Biochemist: The target is the archaeal UPF0292 protein Mtc_0513.

Target sequence: MMDERERLAEIQAILDELASRAAEGAVILVEGRRDKASLEELGVKGNIVMTSQKQLFNLAECVSRQHKDIIILSDWDVRGDEVARSAEAFLKSNCARPDVEIRRRLRLLTQKEIMDVESLYGYMERLKSQCITKQAGTRR

Starting minibinder: MSEIEKLLDEIKEYGKERGYSEKALEIVEQAEDIFKYFRKVPLSEEDFKKMRRYMERLLARVKQ

Structural biologist: All structures and outcomes here are computed predictions, plausible but untested by experiment.

Biochemist: What does the first step, p.Arg57Met, do?

Structural biologist: Arg57, in the binder's third helix, hydrogen-bonds to the backbone and side chain of target Ser93. With methionine, predicted affinity falls sharply. No reliable binding arrangement emerges, probably because methionine's side chain cannot donate those bonds. The starting design remains the current lead.

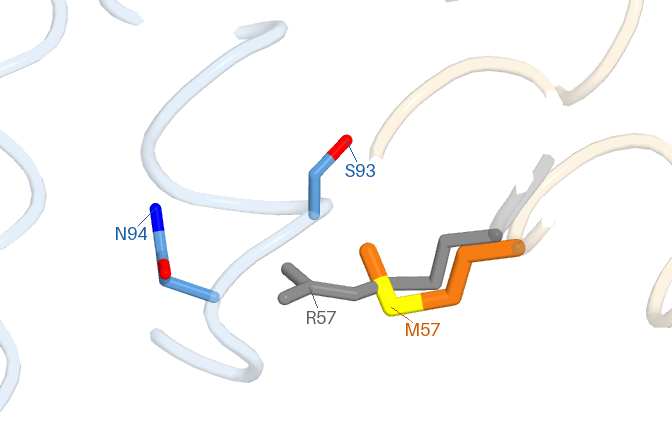
Binder change p.Arg57Met beside target Ser93 and Asn94, with the old side chain gray, the new one orange and target residues blue. Throughout, dashed lines are the polar contacts of just the one model drawn; only those that persist from model to model count as bonds in the text.

Biochemist: And p.Lys50Ala, in the same helix?

Structural biologist: Lys50 lies against the target's Phe57, hydrogen-bonds to its Asn58 and forms a salt bridge with its Glu61. The variant ranks far worse. Its placement is uncertain, and alanine presumably lacks both the reach and the charge this position uses.

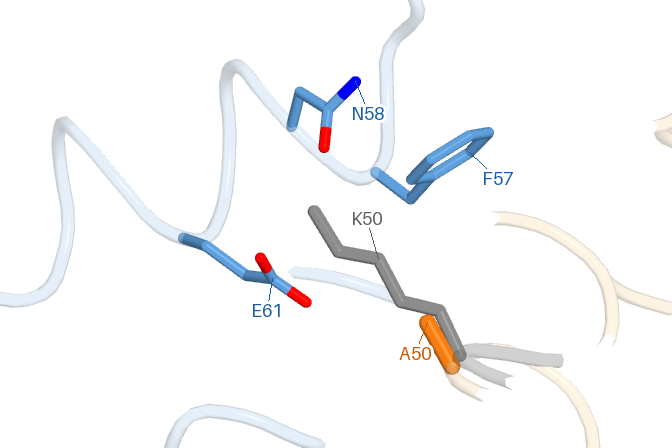
The p.Lys50Ala variant laid onto the earlier pose, with target Phe57, Asn58 and Glu61.

Biochemist: What about p.Ala60Arg?

Structural biologist: Ala60, further along that helix, has no lasting contact with the target. Computed binding goes up, making this the current lead. Arginine finds no steady partner on the target either, so the contacts don't explain the gain.

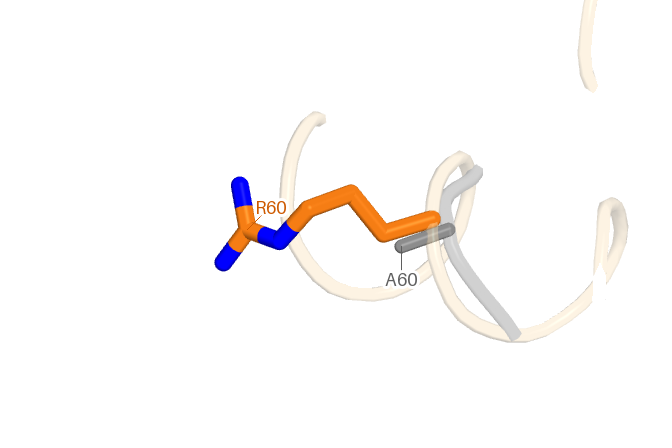
Binder change p.Ala60Arg, with no target residue near enough to draw.

Biochemist: How does p.Tyr37Thr/p.Leu43Ala/p.Arg57Met fare?

Structural biologist: Tyr37, in the second helix, nestles among target Leu56, Phe57, Ser86 and Phe90 and hydrogen-bonds to the Leu56 backbone. The binder's loop residue Leu43 has no stable contact, while its Arg57 bonds to target Ser93. The modelled interaction gets weaker, so the current lead stays.

The binder shifts: Thr37 meets target Leu56, Glu82 and Val83, Ala43 grazes target Gln55, and Met57 holds nothing steadily. Binder Asp33 and Lys36 gain contacts, but others disappear, including binder Tyr54's bond to target Glu61. No single change can take the blame.

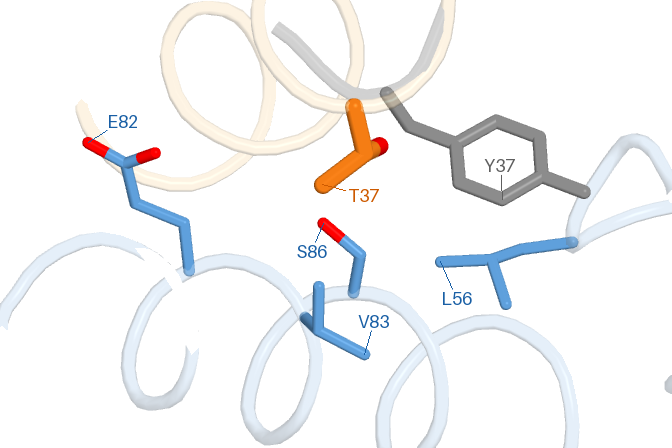
Change p.Tyr37Thr, with the old binder laid onto the new pose, beside target Leu56, Glu82, Val83 and Ser86.

Biochemist: What comes of p.Asp33Asn/p.Lys36Ala/p.Lys40Arg?

Structural biologist: All sit in the second helix. In the current lead, Asp33 brushes target Arg85, Ser86 and Ala89, Lys36 has no steady partner, and Lys40 forms a salt bridge with target Glu82. Predicted affinity rises, and all three are carried forward.

Asn33 rests against target Arg85, and Arg40 keeps the bridge while adding packing against Glu82, though binder Lys50 loses its bond to target Asn58. Closer packing may help, as may removing Lys36's positive charge near Arg85, but these contributions aren't separable.

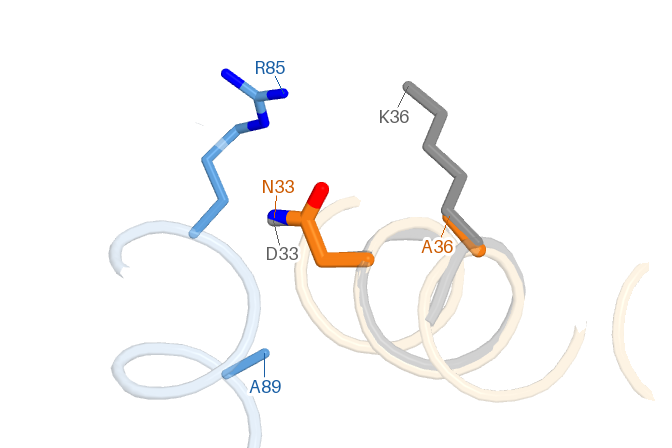
Changes p.Asp33Asn/p.Lys36Ala beside target Arg85 and Ala89.

Biochemist: And p.Arg57Gly?

Structural biologist: Arg57 still bonds to target Ser93, and replacing it ranks worse. Glycine makes no lasting contact, and binder Arg61 loses its own bond to the Ser93 backbone, although Lys50 regains target Asn58. The missing bonds probably matter, and glycine may also loosen the helix.

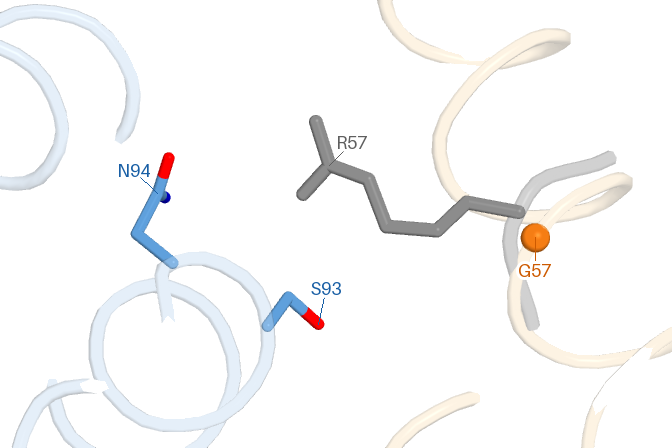
Change p.Arg57Gly beside target Ser93 and Asn94.

Biochemist: What happens with p.Ile34Met?

Structural biologist: Ile34, in the second helix, sits against target Ala89 and Phe90. Computed binding goes down steeply. The binder cannot be placed reliably, suggesting that this hydrophobic patch needs isoleucine's compact, branched shape.

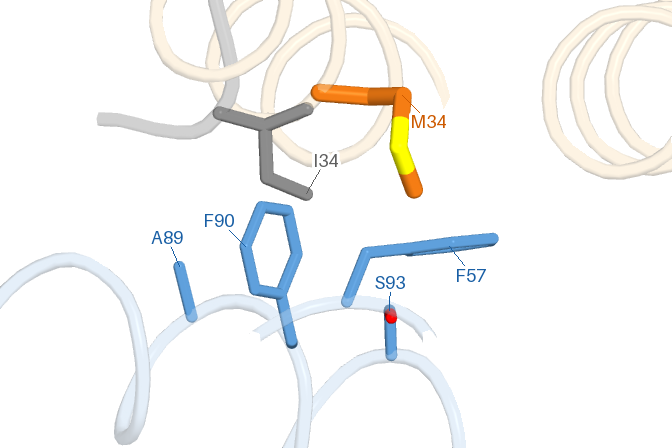
Change p.Ile34Met among target Phe57, Ala89, Phe90 and Ser93.

Biochemist: How about p.Gln30Leu/p.Ile34Tyr/p.Arg40His?

Structural biologist: Along the second helix, Gln30 touches target Ala89 and Lys92, Ile34 meets target Ala89 and Phe90, and Arg40 pairs with target Glu82. This step is predicted to be strongly deleterious. No trustworthy complex results. Tyrosine may crowd the interface, and mostly neutral histidine is a poor salt-bridge partner, but the effects are entangled.

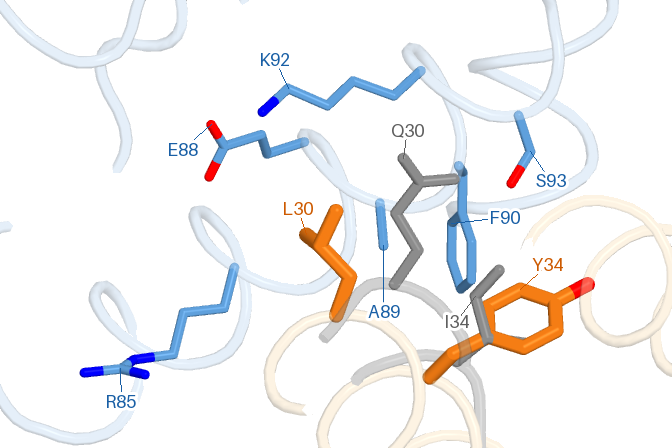
Changes p.Gln30Leu/p.Ile34Tyr near target residues including Ala89, Phe90 and Lys92.

Biochemist: What does p.Leu58Tyr do?

Structural biologist: Leu58, in the third helix, only skims target Ser93. The modelled interaction gets much weaker. Yet tyrosine leans on Ser93 and hydrogen-bonds to the target's Ala89 backbone, while binder Lys50 regains target Asn58. These added contacts leave the loss unexplained.

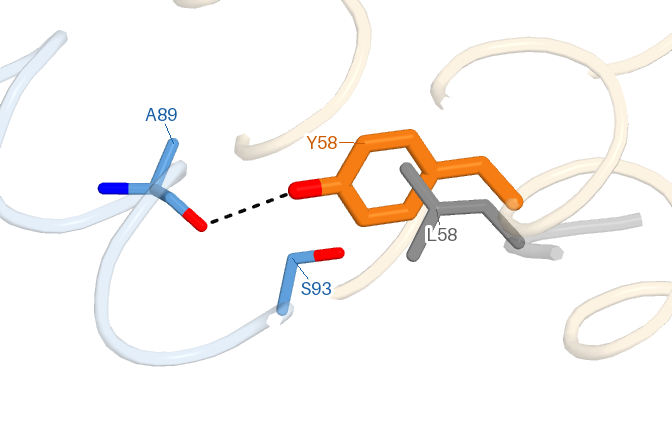
Change p.Leu58Tyr beside target Ala89 and Ser93.

Biochemist: And p.Arg61Lys?

Structural biologist: Arg61, late in the third helix, donates a hydrogen bond to the target's Ser93 backbone. Predicted affinity falls a long way. Lysine merely brushes target Lys92 and Ser93, although binder Lys50 again bonds to target Asn58. Since the charge is preserved, arginine's reach and bonding geometry probably matter.

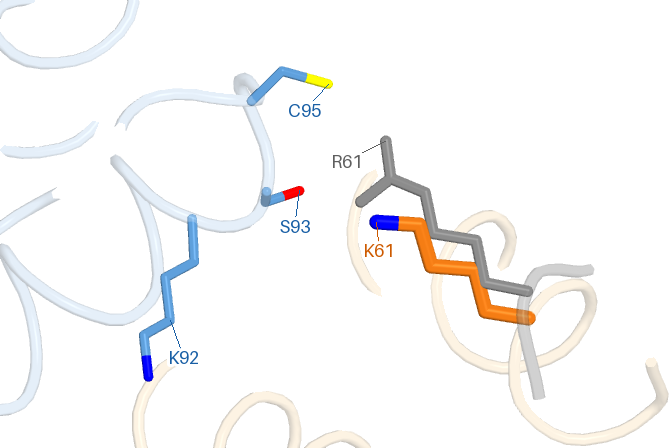
Change p.Arg61Lys near target Lys92, Ser93 and Cys95.

Biochemist: What about the same swap a turn earlier, p.Arg57Lys?

Structural biologist: Arg57 engages both backbone and side chain of target Ser93. Lysine ranks far worse. It keeps only the backbone bond, and binder Arg61 loses its bond there, while Lys50 recovers target Asn58. Arginine's broad guanidinium group seems to support a network that a single amine cannot.

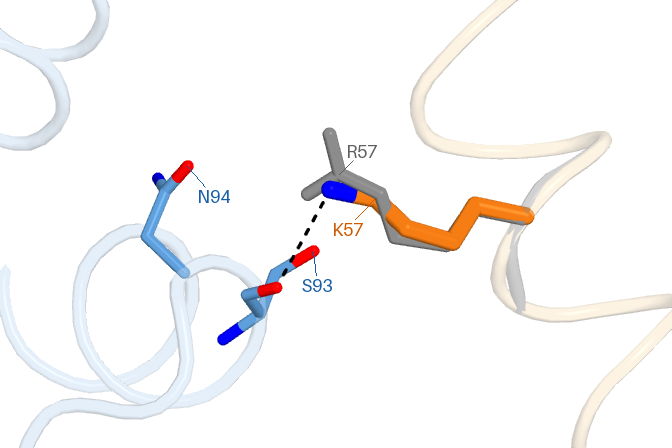
Change p.Arg57Lys beside target Ser93 and Asn94.

Biochemist: How does p.Gln30Arg/p.Arg57Lys/p.Arg61Lys turn out?

Structural biologist: Gln30 lies against target Ala89 and Lys92, and both original arginines bond to target Ser93. Computed binding goes down markedly, with no dependable placement. Each lysine change is already unfavorable alone, so the effect of binder Arg30 is unknown.

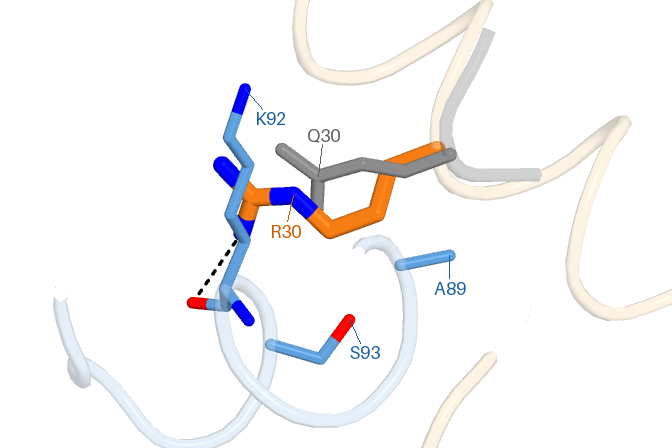
Change p.Gln30Arg near target Ala89, Lys92 and Ser93.

Biochemist: And p.Ile34Tyr by itself?

Structural biologist: That replaces the isoleucine facing target Ala89 and Phe90, and predicted affinity falls heavily. As with methionine, the binding arrangement is uncertain, consistent with a site that has little room for longer side chains.

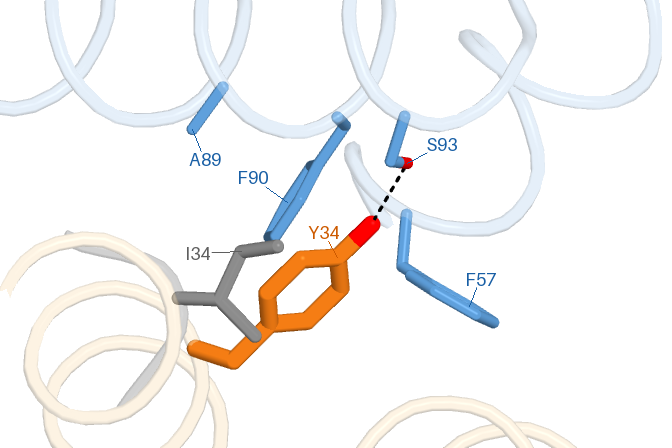
Change p.Ile34Tyr among target Phe57, Ala89, Phe90 and Ser93.

Biochemist: What follows from p.Asn33Arg/p.Arg40Lys/p.Arg61Pro?

Structural biologist: Asn33 contacts target Arg85, Arg40 pairs with target Glu82, and Arg61 bonds to target Ser93. The combination ranks much worse and yields no convincing complex. Binder Arg33 could repel Arg85, and proline could disturb the helix while removing a hydrogen bond, but neither effect is isolated.

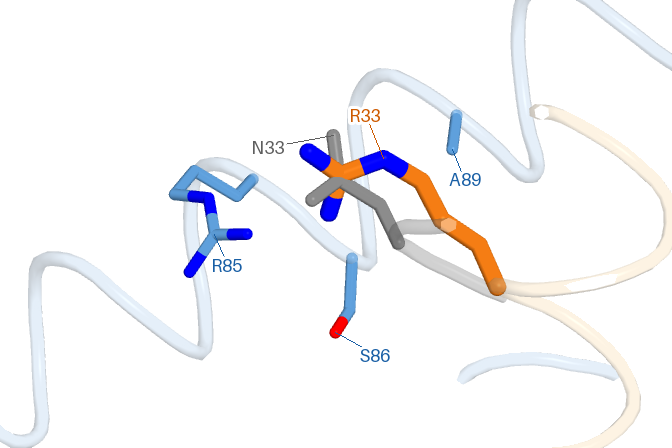
Change p.Asn33Arg beside target Arg85, Ser86 and Ala89.

Biochemist: How about p.Tyr37Phe?

Structural biologist: Tyr37 fits its ring among target Leu56, Phe57, Ser86 and Phe90 and bonds to the Leu56 backbone. The change is predicted to be highly deleterious. Placement becomes unreliable although only a hydroxyl is removed, suggesting that its hydrogen bond anchors the ring.

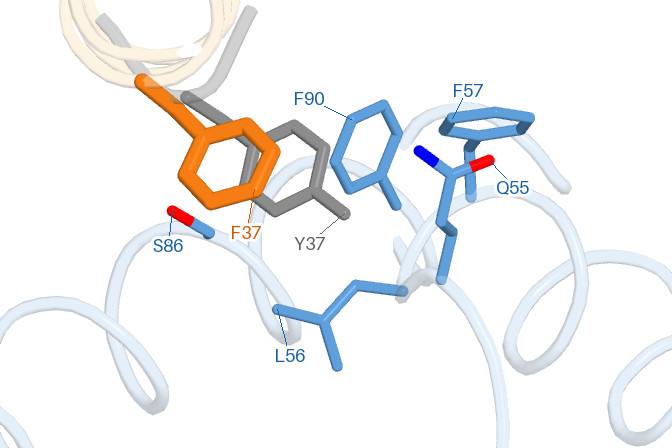
The p.Tyr37Phe variant laid onto the earlier pose, with target Gln55, Leu56, Phe57, Ser86 and Phe90.

Biochemist: And p.Asp47Asn?

Structural biologist: Asp47, early in the third helix, lightly touches target Gln55 and Phe57. The modelled interaction gets stronger, and this becomes the current lead. Asparagine makes the same glancing contacts, while binder Arg57 gains a hydrogen bond to target Asn94. A neutral amide may suit the aromatic neighbor better, though any link to that distant bond is unclear.

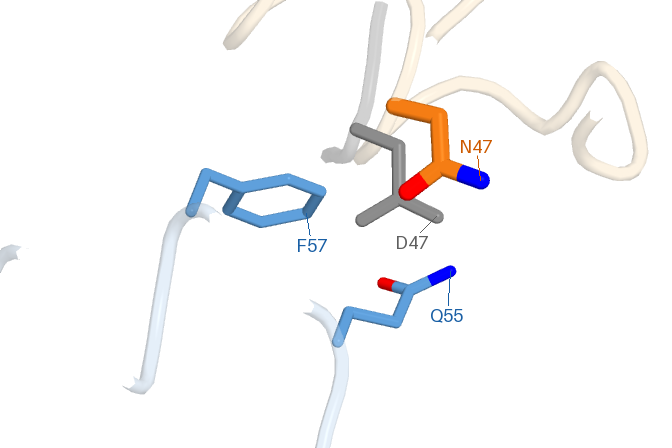
Change p.Asp47Asn beside target Gln55 and Phe57.

Biochemist: Which design is best overall?

Structural biologist: The one carrying p.Asp33Asn/p.Lys36Ala/p.Lys40Arg/p.Asp47Asn/p.Ala60Arg. It ranks far better than the start, and its interface is confidently predicted.

Final sequence: MSEIEKLLDEIKEYGKERGYSEKALEIVEQAENIFAYFRRVPLSEENFKKMRRYMERLLRRVKQ

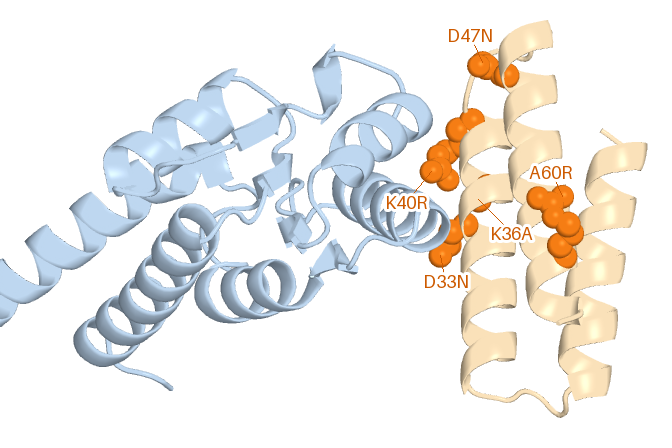
The final complex, with the target pale blue, the binder pale orange and side chains differing from the start as orange spheres.

Biochemist: So what does this target want from a binder?

Structural biologist: The predictions favor a hydrophobic center, with binder Ile34, Tyr37, Phe38 and Tyr54 covering the patch around target Phe57 and Phe90. Position 34 prefers compact isoleucine, and position 37 a ring with a hydroxyl. Phe38 and Tyr54 are never varied, so their importance is inferred from contacts.

Around that center, they favor long, charged binder side chains: Glu26 facing target Lys92, Arg40 facing target Glu82, Lys50 facing target Glu61, and arginines at 57 and 61 bonding to target Ser93. Neutral amides suit binder positions 30, 33 and 47, although only 47 is changed alone, and Arg60 helps for unexplained reasons.

They argue against longer side chains at binder position 34, tyrosine at 58, trimming Tyr37 or Lys50, and treating lysine as a substitute for arginine at 57 or 61.